# Fitting two helices to a bacterial iron-sulfur protein

A proline sits at the middle of this binding site, among aromatic and aliphatic side chains on a helical surface. The target is a bacterial 4Fe-4S dicluster domain-containing protein, and the binder is a two-helix minibinder of 69 residues. All structures here are computed, and every verdict on binding is a prediction from a modeled interface, not a measurement.

Target sequence: MPTLCSHKECTGCATCFAVCPQHAISMEKDIYGFLYPKIDHNKCIECNLCEKKCPLLHKQEYKIPEKIIACYWKDEKKRIESTSGGIGTLLAQEFIKNNGIIYGCAFTPPFNICHIRCTTIENILRLRGSKYVQSEIHETYTKINEDLKTQKNVLFIGTPCQIAGIKARFPKHPNLFTVELICHGVPSCKFLKESIPSNILKKRIKQINFRSNSQYKFSLIEDNQILPSYQRSLSNDLYMKAFFNGITYRPSCLSCHFARKERNADMTIGDFWGLKSTKITDINKGVSLVLINTNAGKTLFNLCSDSLYSEERPYKEALDANEPLNHPIKKSIRYNVFRTLYPHFGYKYSLFFALPDKILAMKIKYYLKHNK

Starting binder: MSEEQREKLDEIADELEEEYESFVDEVIEFLKNGGNSEEGREELVELVSEFLSKFYKAVKFLVKIVSSI

Predicted complex (target, then binder):
């Protein structure tokens, strides 16, 4: 039997699933809701291709960024509607206008988070998937292969570990462009579902958002509705407290090989935290951080440059502001409490026992705000 | 784990939650009664610190039991 990377190191990139010539590998959820490969011994021919292609078992071709850019979309309405100054949405729009195909994170009914194939500007808003939940990508490999074989330009937008998987399947392909998000770590979709009241989950949900009207707000929209059926602030929110404390992450995120200075994608994008600008005003409207890592990344940025206000910055500023560009989040006792208790007590109790101090602070803050 | 073990674990978890929620109610009542003053905040910090210290010890015990099954 082939030896896949350890459970602690498996990112769920599904490269092994995608390269298996016998289709002997399935991606199956564990009790926490994270996908892991399972080998069917009856179909496996012991060719070891899955082991040879696993990006966690092999050296990545890392790059030092060539340019570091602070930028935002000139169109003020678009900037405010977007996350992080708008680079992700603007790039998606320009790539499609140039007959490109985008694969990015989206909500998928009835309730999943998956990468989808996007070919229209109307569908770009669906690609505002979440950096706060792991997206399933295993079903995209066949579609990407077909697009690349017909010489279409493909942009894959995802986490660094997802991009490592995609690049291992399609090494050095001239039509494949990669954009990585700065990634702290990812909870499973199962935990997101469990953060939502059960009566809301029974509804036929068509869309979720983690931002609404420039506010940090989670919302759900039902099928045949325009207004949200459910929404909550993320400013004082248990799911987000767990996220920022690394409690609900996939195990591999606590030792992430991609939490480092050297990059593995053509372009890296995120929020430019801690920017002290001489020329950029209104930082609170959002400023994008862009790392241009390859010539393909430069090509991608050039599609957008006429629509951006931009300023080159030293890499040290980006590194100081973004811990995931330096090291993974440190594993905590809270993480161990949650992981140990979750199989027995479920989401609510296990977070309660992992975060009793934070929950108390949240309750006090709520009382003081509402005089109750 | 056996059904008996699960029931015992559920009882421990429920009791811890009840003690915690009772303490939350106590904190809210303290705040209602002028505890949000500078002097009240110092007293509240001490009360909260003492409770959370005991509570963390109980959680560590619960984790140890669950890990041993």
């Amino acid at each position: 039997m082939p030896t896949l990377c350890s459970h602690k190191e498996c990112t769920g990139c599904a490269t092994c699933f995608a390269v298996c010539p016998q289709h002997a590998i399935s991606m199956e959820k564990d009790i926490y809701g994270f996908l892991y490969p399972k080998i069917d011994h009856n179909k496996c021919i012991e060719c070891n291709l899955c082991e040879k292609k696993c990006p966690l078992l092999h050296k990545q071709e890392y790059k030092i960024p060539e340019k570091i850019i602070a930028c935002y979309w000139k169109d003020e309405k678009k900037r405010i509607e977007s996350t992080s100054g708008g680079i992700g949405t603007l790039l998606a729009q320009e790539f499609i206008k140039n007959n490109g195909i985008i694969y990015g994170c989206a909500f998928t009914p009835p309730f999943n988070i998956c990468h989808i194939r996007c070919t229209t500007i109307e569908n770009i808003l669906r690609l505002r998937g979440s950096k706060y939940v792991q997206s399933e990508i295993h079903e995209t490999y066949t579609k990407i292969n077909e697009d690349l074989k017909t010489q279409k330009n493909v942009l894959f937008i995802g986490t660094p570990c997802q991009i490592a998987g995609i690049k291992a399947r399609f090494p050095k392909h001239p039509n494949l462009f990669t954009v990585e998000l700065i990634c702290h770590g990812v909870p499973s979709c199962k935990f997101l579902k469990e953060s939502i009241p059960s009566n809301i989950l029974k509804k036929r949900i068509k869309q979720i958002n983690f931002r609404s009207n420039s506010q940090y707000k989670f919302s759900l929209i039902e099928d045949n509705q325009i207004l949200p059926s459910y929404q909550r602030s993320l400013s004082n929110d248990l799911y987000m407290k767990a996220f920022f404390n690394g409690i609900t992450y996939r195990p591999s995120c606590l030792s992430c090989h991609f939490a480092r200075k050297e990059r593995n994608a053509d372009m890296t994008i995120g929020d430019f935290w801690g920017l002290k600008s001489t020329k950029i005003t209104d930082i609170n409207k959002g400023v994008s951080l862009v790392l241009i890592n390859t010539n393909a990344g430069k090509t991608l940025f050039n599609l957008c440059s006429d629509s951006l206000y931009s300023e080159e910055r030293p890499y040290k500023e980006a590194l100081d502001a973004n811990e995931p560009l330096n090291h993974p989040i440190k594993k905590s006792i809270r993480y161990n409490v949650f992981r140990t208790l979750y199989p027995h007590f479920g989401y609510k109790y296990s977070l309660f026992f992992a975060l009793p101090d934070k929950i108390l602070a949240m309750k006090i803050k709520y009382y003081l705000k509402h005089n109750k | 784990m056996s059904e008996e073990q699960r029931e015992k674990l559920d009882e421990i978890a429920d009791e811890l939650e009840e003690e915690y929620e009772s303490f939350v109610d106590e904190v809210i009542e303290f705040l209602k009664n002028g505890g949000n003053s500078e002097e009240g905040r110092e007293e509240l910090v001490e009360l909260v610190s003492e409770f959370l210290s005991k509570f963390y010890k109980a959680v560590k015990f619960l984790v140890k039991i669950v890990s041993s099954i």

That proline is the target's Pro356. Each mutant is built on the current lead, initially the starting binder, and compared with it.

## Along the first helix

The first mutant has proline in place of the binder's Ile28, which rests against the target's Tyr367. I'd call it a heavy loser for predicted binding. No reliable bound arrangement emerges. Proline lacks the backbone NH that a helix needs for hydrogen bonding, so it probably distorts the first helix.

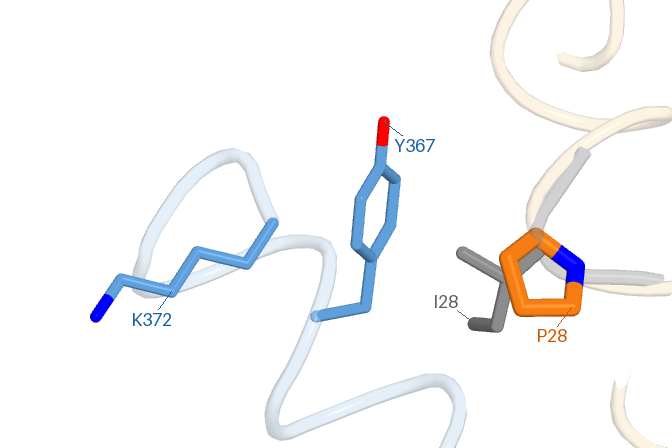
Proline in place of Ile28, overlaid on the earlier pose near target Tyr367 and Lys372, with the old side chain gray, the new one orange and target residues blue. Each close-up shows one of several predicted models, with close polar atoms joined by dashes; the text follows the consensus of the predictions, so the two can differ.

Next come phenylalanine in place of Leu9, glutamine in place of Glu21, methionine in place of Leu52 and alanine in place of Ser67. On the target, Glu21 forms a salt bridge with Lys363, Leu52 lies against Pro356 and Asp357, and Leu9 and Ser67 graze Phe345 and Thr340, respectively. This mutant is expected to bind far less tightly than the current lead. Its placement is uncertain, and no single substitution can be blamed.

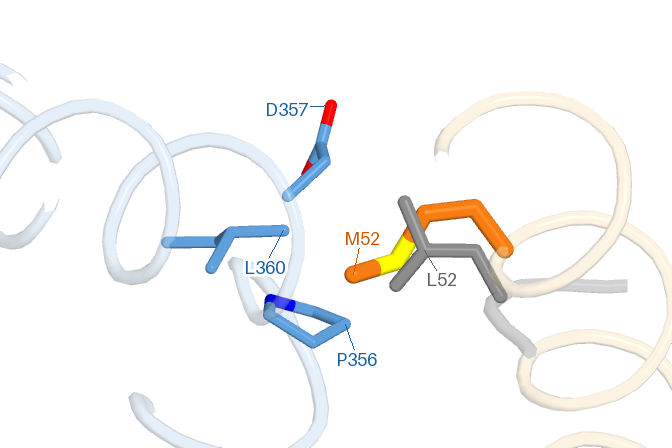
Methionine in place of Leu52, beside target Pro356, Asp357 and Leu360.

## The surface around the target's Pro356

The binder's Tyr20 lies against the target's Phe352 and Pro356 and hydrogen-bonds to the backbone of Pro356 and Leu360, while its Lys32 just brushes the target's Tyr367. When you put glutamine in place of Tyr20 and tryptophan in place of Lys32, predicted affinity falls sharply. The model finds no convincing fit. Losing a ring from this nonpolar surface is a plausible cause, though the tryptophan may contribute.

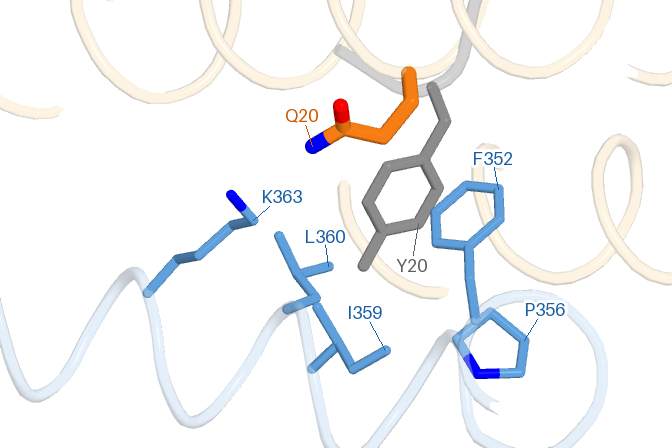
Glutamine in place of Tyr20, overlaid on the earlier pose near target Phe352, Pro356 and Leu360.

Valine in place of Tyr20, with nothing else changed, tests the same contacts. I'd call it a big loser for predicted binding, again without a trustworthy pose. Valine is hydrophobic but short, and it probably cannot cover the surface that the ring does.

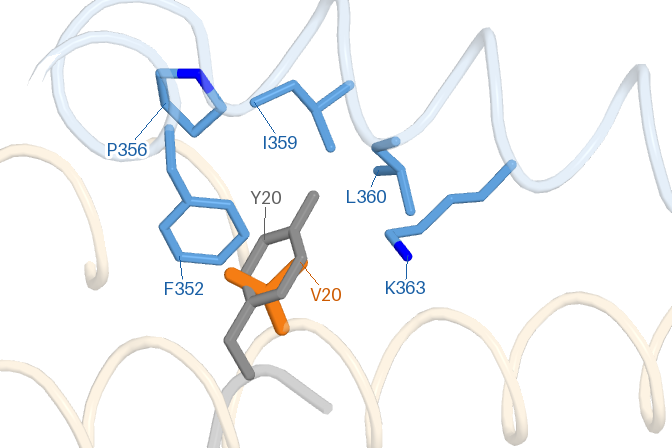
Valine in place of Tyr20, beside target Phe352, Pro356 and Leu360.

Another mutant has leucine in place of Tyr20, methionine in place of Ile28, tyrosine in place of Lys32 and asparagine in place of Ser67. Besides the Tyr20 contacts, this alters the residues facing the target's Tyr367 and Thr340. It should, by the model, bind much more weakly than the current lead, and it has no dependable pose. Leucine may be a poor stand-in for a flat ring, but the other substitutions cloud that reading.

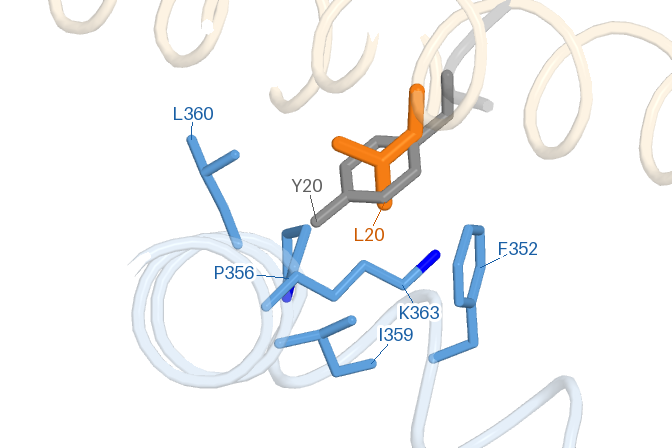
Leucine in place of Tyr20, beside target Phe352, Pro356 and Leu360.

## The aromatic patch and the second helix

The binder's Glu17 hydrogen-bonds to the target's Tyr349 and leans on both that ring and Phe352, while its Lys60 has no lasting contact. When you put isoleucine in place of Glu17 and valine in place of Lys60, predicted affinity rises, and this mutant becomes the current lead. Ile17 sits against the target's Tyr349 and Phe353, and Val60 grazes Ile333. The gain comes despite the loss of the binder's Glu21 salt bridge. An aromatic patch likely suits a nonpolar neighbor better than a carboxylate, though neither substitution is tested alone.

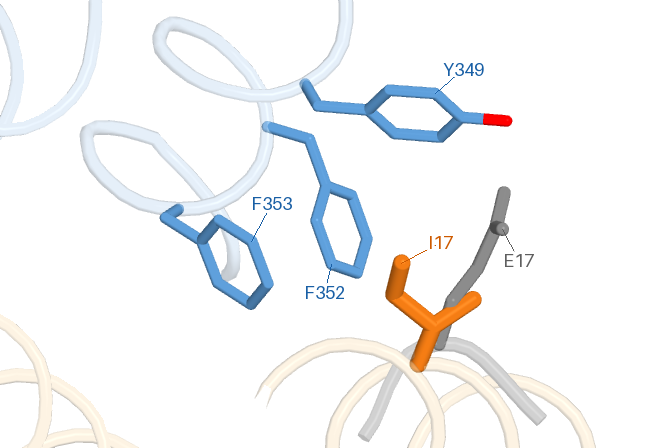
Isoleucine in place of Glu17, beside target Tyr349, Phe352 and Phe353.

Now come arginine in place of Tyr20, isoleucine in place of both Val48 and Tyr56, and phenylalanine in place of Ser67. On the target, Tyr20 covers Phe352, Pro356 and Leu360, Val48 meets Leu360, and Ser67 skims Thr340. Tyr56 rests on Pro356 and hydrogen-bonds to Arg334 and Asp357. I'd call this set a major loser for predicted binding. The model cannot settle on a complex, perhaps because two rings around the proline disappear together.

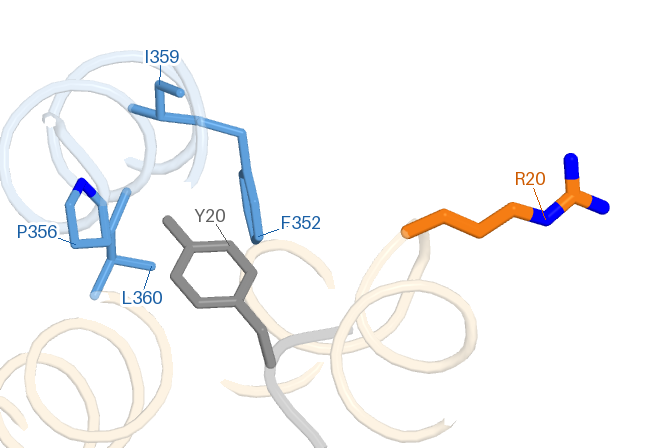
Arginine in place of Tyr20, overlaid on the earlier pose near target Phe352, Pro356 and Leu360.

The next mutant has only phenylalanine in place of Leu62, which nestles among the target's Leu341, Phe345 and Phe353. It is predicted to bind more tightly than the current lead, and it takes over. Phe62 touches the same residues, so the contacts alone don't explain the gain. A larger, wholly nonpolar ring may fill the space better.

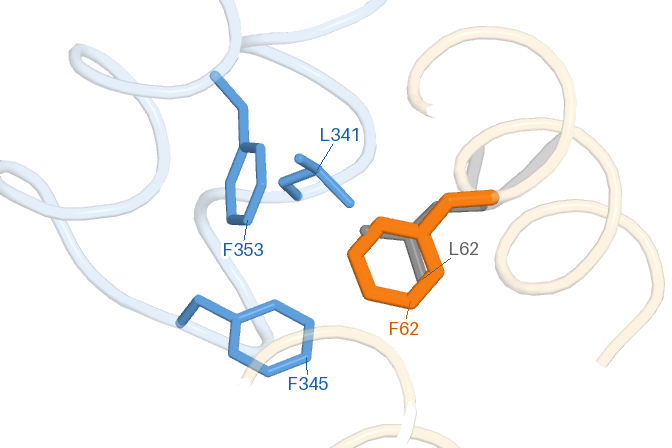
Phenylalanine in place of Leu62, beside target Leu341, Phe345 and Phe353.

Close by, the binder's Phe55 lies on the target's Phe352, Phe353 and Pro356, and its Val59 on Val337 and Phe353. When you put leucine in place of both, tyrosine in place of the new Phe62 and alanine in place of the peripheral Ser67, predicted affinity drops steeply. No credible pose remains. A lost ring, crowding or a buried hydroxyl could each be responsible.

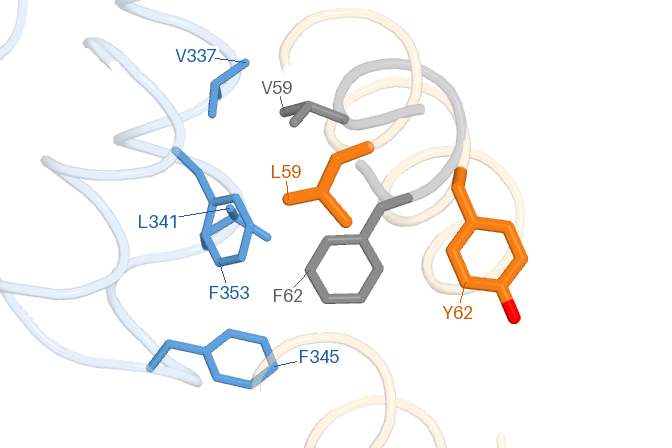
Tyrosine in place of Phe62 and leucine in place of Val59, overlaid on the earlier pose near target Val337, Leu341, Phe345 and Phe353.

## Either side of the central patch

Aspartate in place of Glu21 shortens a binder side chain that no longer has a steady partner. I'd call it neutral for predicted binding, and the current lead keeps its glutamate. Asp21 makes no lasting contact either, which probably explains the indifference.

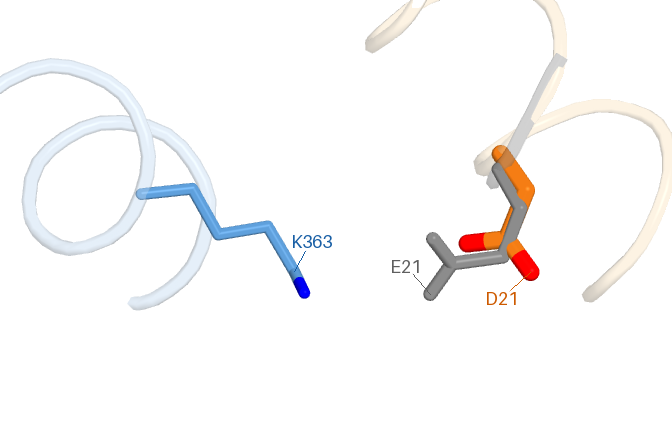
Aspartate in place of Glu21, near target Lys363.

The following mutant has lysine in place of Glu7, phenylalanine in place of Ile28, tryptophan in place of Tyr56 and alanine in place of Val63. Glu7 has no steady partner on the target. Ile28 meets Tyr367, Tyr56 touches Pro356 and hydrogen-bonds to Arg334 and Asp357, and Val63 covers Val337, Thr340 and Leu341. This mutant is expected to bind more tightly, and all four substitutions pass into the current lead.

Trp56 gives up the hydrogen bonds and spreads across the target's Ile333, Arg334, Ala354 and Pro356, while Phe28 reaches Lys363 as well as Tyr367. Ala63 keeps only Val337, Lys7 stays unengaged, and Phe62 loses touch with Phe353. Broader ring packing may outweigh the losses, but the credit belongs to the group.

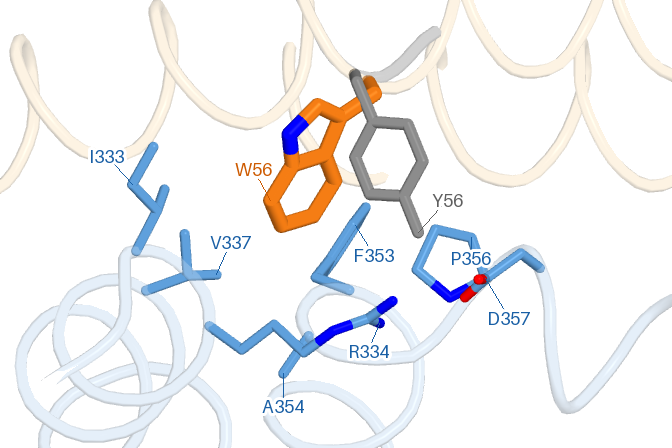
Tryptophan in place of Tyr56, beside target Ile333, Arg334, Ala354, Pro356 and Asp357.

## From the target's Pro356 to Leu368

The binder's Tyr20 still covers the target's Phe352, Pro356 and Leu360, with its backbone hydrogen bonds intact. When you put phenylalanine in place of Tyr20, predicted affinity holds, and the current lead stays as it is. Phe20 loses those bonds but keeps the packing and adds the target's Ile359 and Lys363, while the binder's Phe55 slips off Phe353. Set beside the earlier mutants, this suggests that the ring matters more than its hydroxyl.

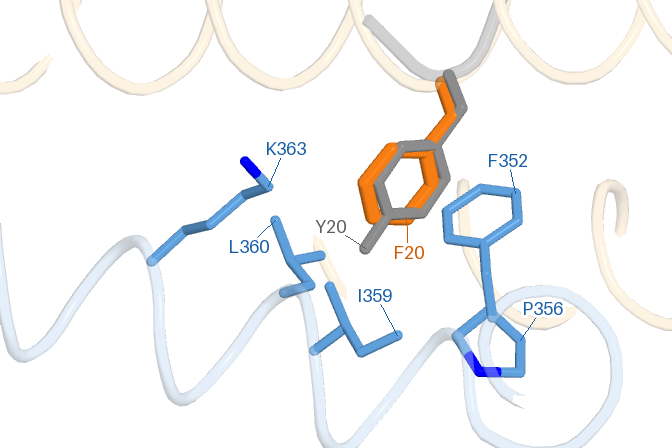
Phenylalanine in place of Tyr20, beside target Phe352, Pro356, Ile359, Leu360 and Lys363.

Glutamine in place of Leu31 changes a binder residue that sits against the target's Tyr367 and Leu368. I'd call it a loser for predicted binding. Gln31 only skims those residues and Ile364, and the binder's Phe23 loses its contact with the target's Leu360. Tyr20 and Glu21 both pick up the target's Lys363, the latter through a salt bridge, without making up the difference. This end of the site seems to need close nonpolar packing.

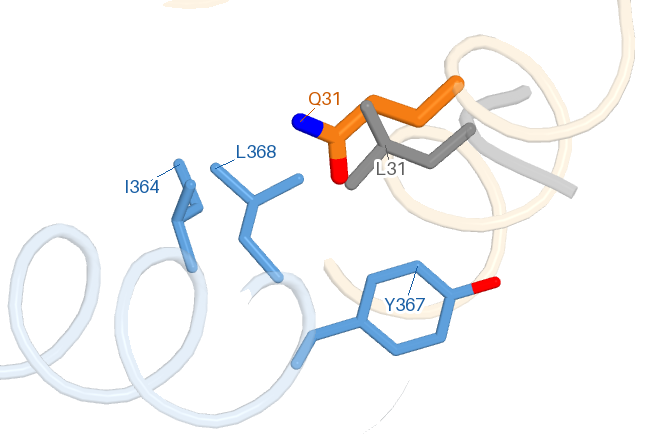
Glutamine in place of Leu31, beside target Ile364, Tyr367 and Leu368.

Another mutant combines glutamate in place of Arg6, tyrosine in place of Phe23, alanine in place of Leu31 and phenylalanine in place of Leu52. On the target, Arg6 hydrogen-bonds to the His344 backbone, Phe23 touches Leu360, Leu31 meets Tyr367 and Leu368, and Leu52 lies on Asp357 and Leu360. The mutant should, by the model, bind far less tightly than the current lead.

Glu6 and Tyr23 have no steady contacts, Ala31 hardly reaches the target's Tyr367, and Phe52 trades Leu360 for Pro356. The binder's Phe28 gains the target's Ile364, but Phe55 and Val59 lose Phe353 and Val337, respectively. The damage is probably shared.

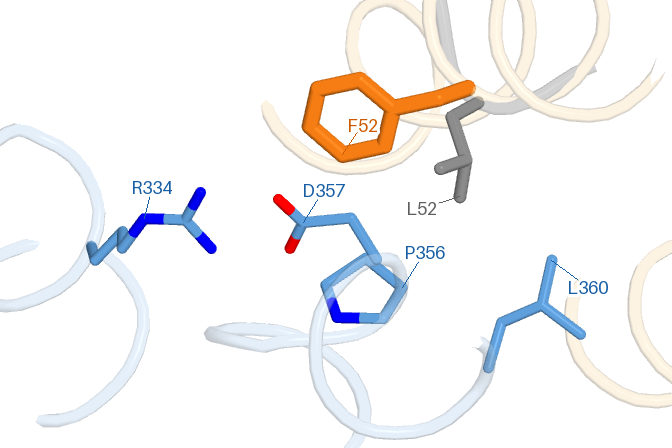
Phenylalanine in place of Leu52, beside target Arg334, Pro356, Asp357 and Leu360.

## The whole interface

The best design carries Lys7, Ile17, Phe28, Trp56, Val60, Phe62 and Ala63. It is predicted to bind far better than the starting binder, with a confidently modeled interface.

Final binder: MSEEQRKKLDEIADELIEEYESFVDEVFEFLKNGGNSEEGREELVELVSEFLSKFWKAVVFFAKIVSSI

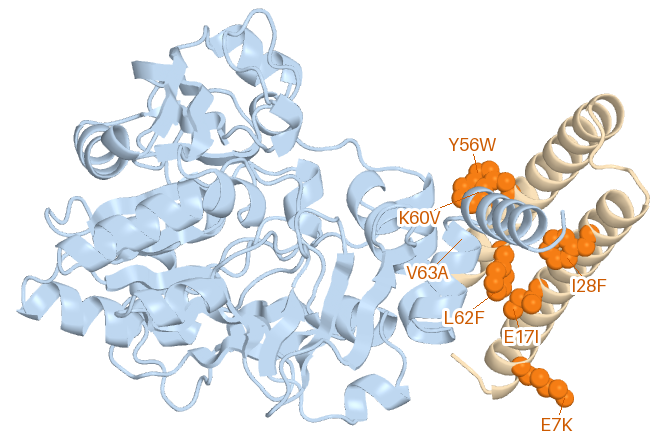
The final complex, with the target pale blue, the binder pale orange and side chains that differ from the start as orange spheres.

The predictions favor broad nonpolar coverage, with aromatic rings around the target's Pro356. Binder position 20 has the clearest need, met by tyrosine or phenylalanine. Phe55 and Trp56 complete that cluster, though neither is tested alone. Phenylalanine at binder position 62 is preferred to leucine against the target's Leu341 and Phe345, and leucine at 31 is preferred to glutamine against Tyr367 and Leu368. Isoleucine at 17 and phenylalanine at 28 also look suitable, on the evidence of combined substitutions.

The same predictions argue against proline within the first helix, a nonaromatic side chain at 20 and a polar or very small one at 31. The salt bridge to the target's Lys363 and several hydrogen bonds appear dispensable, so they are probably not worth keeping at the expense of close packing.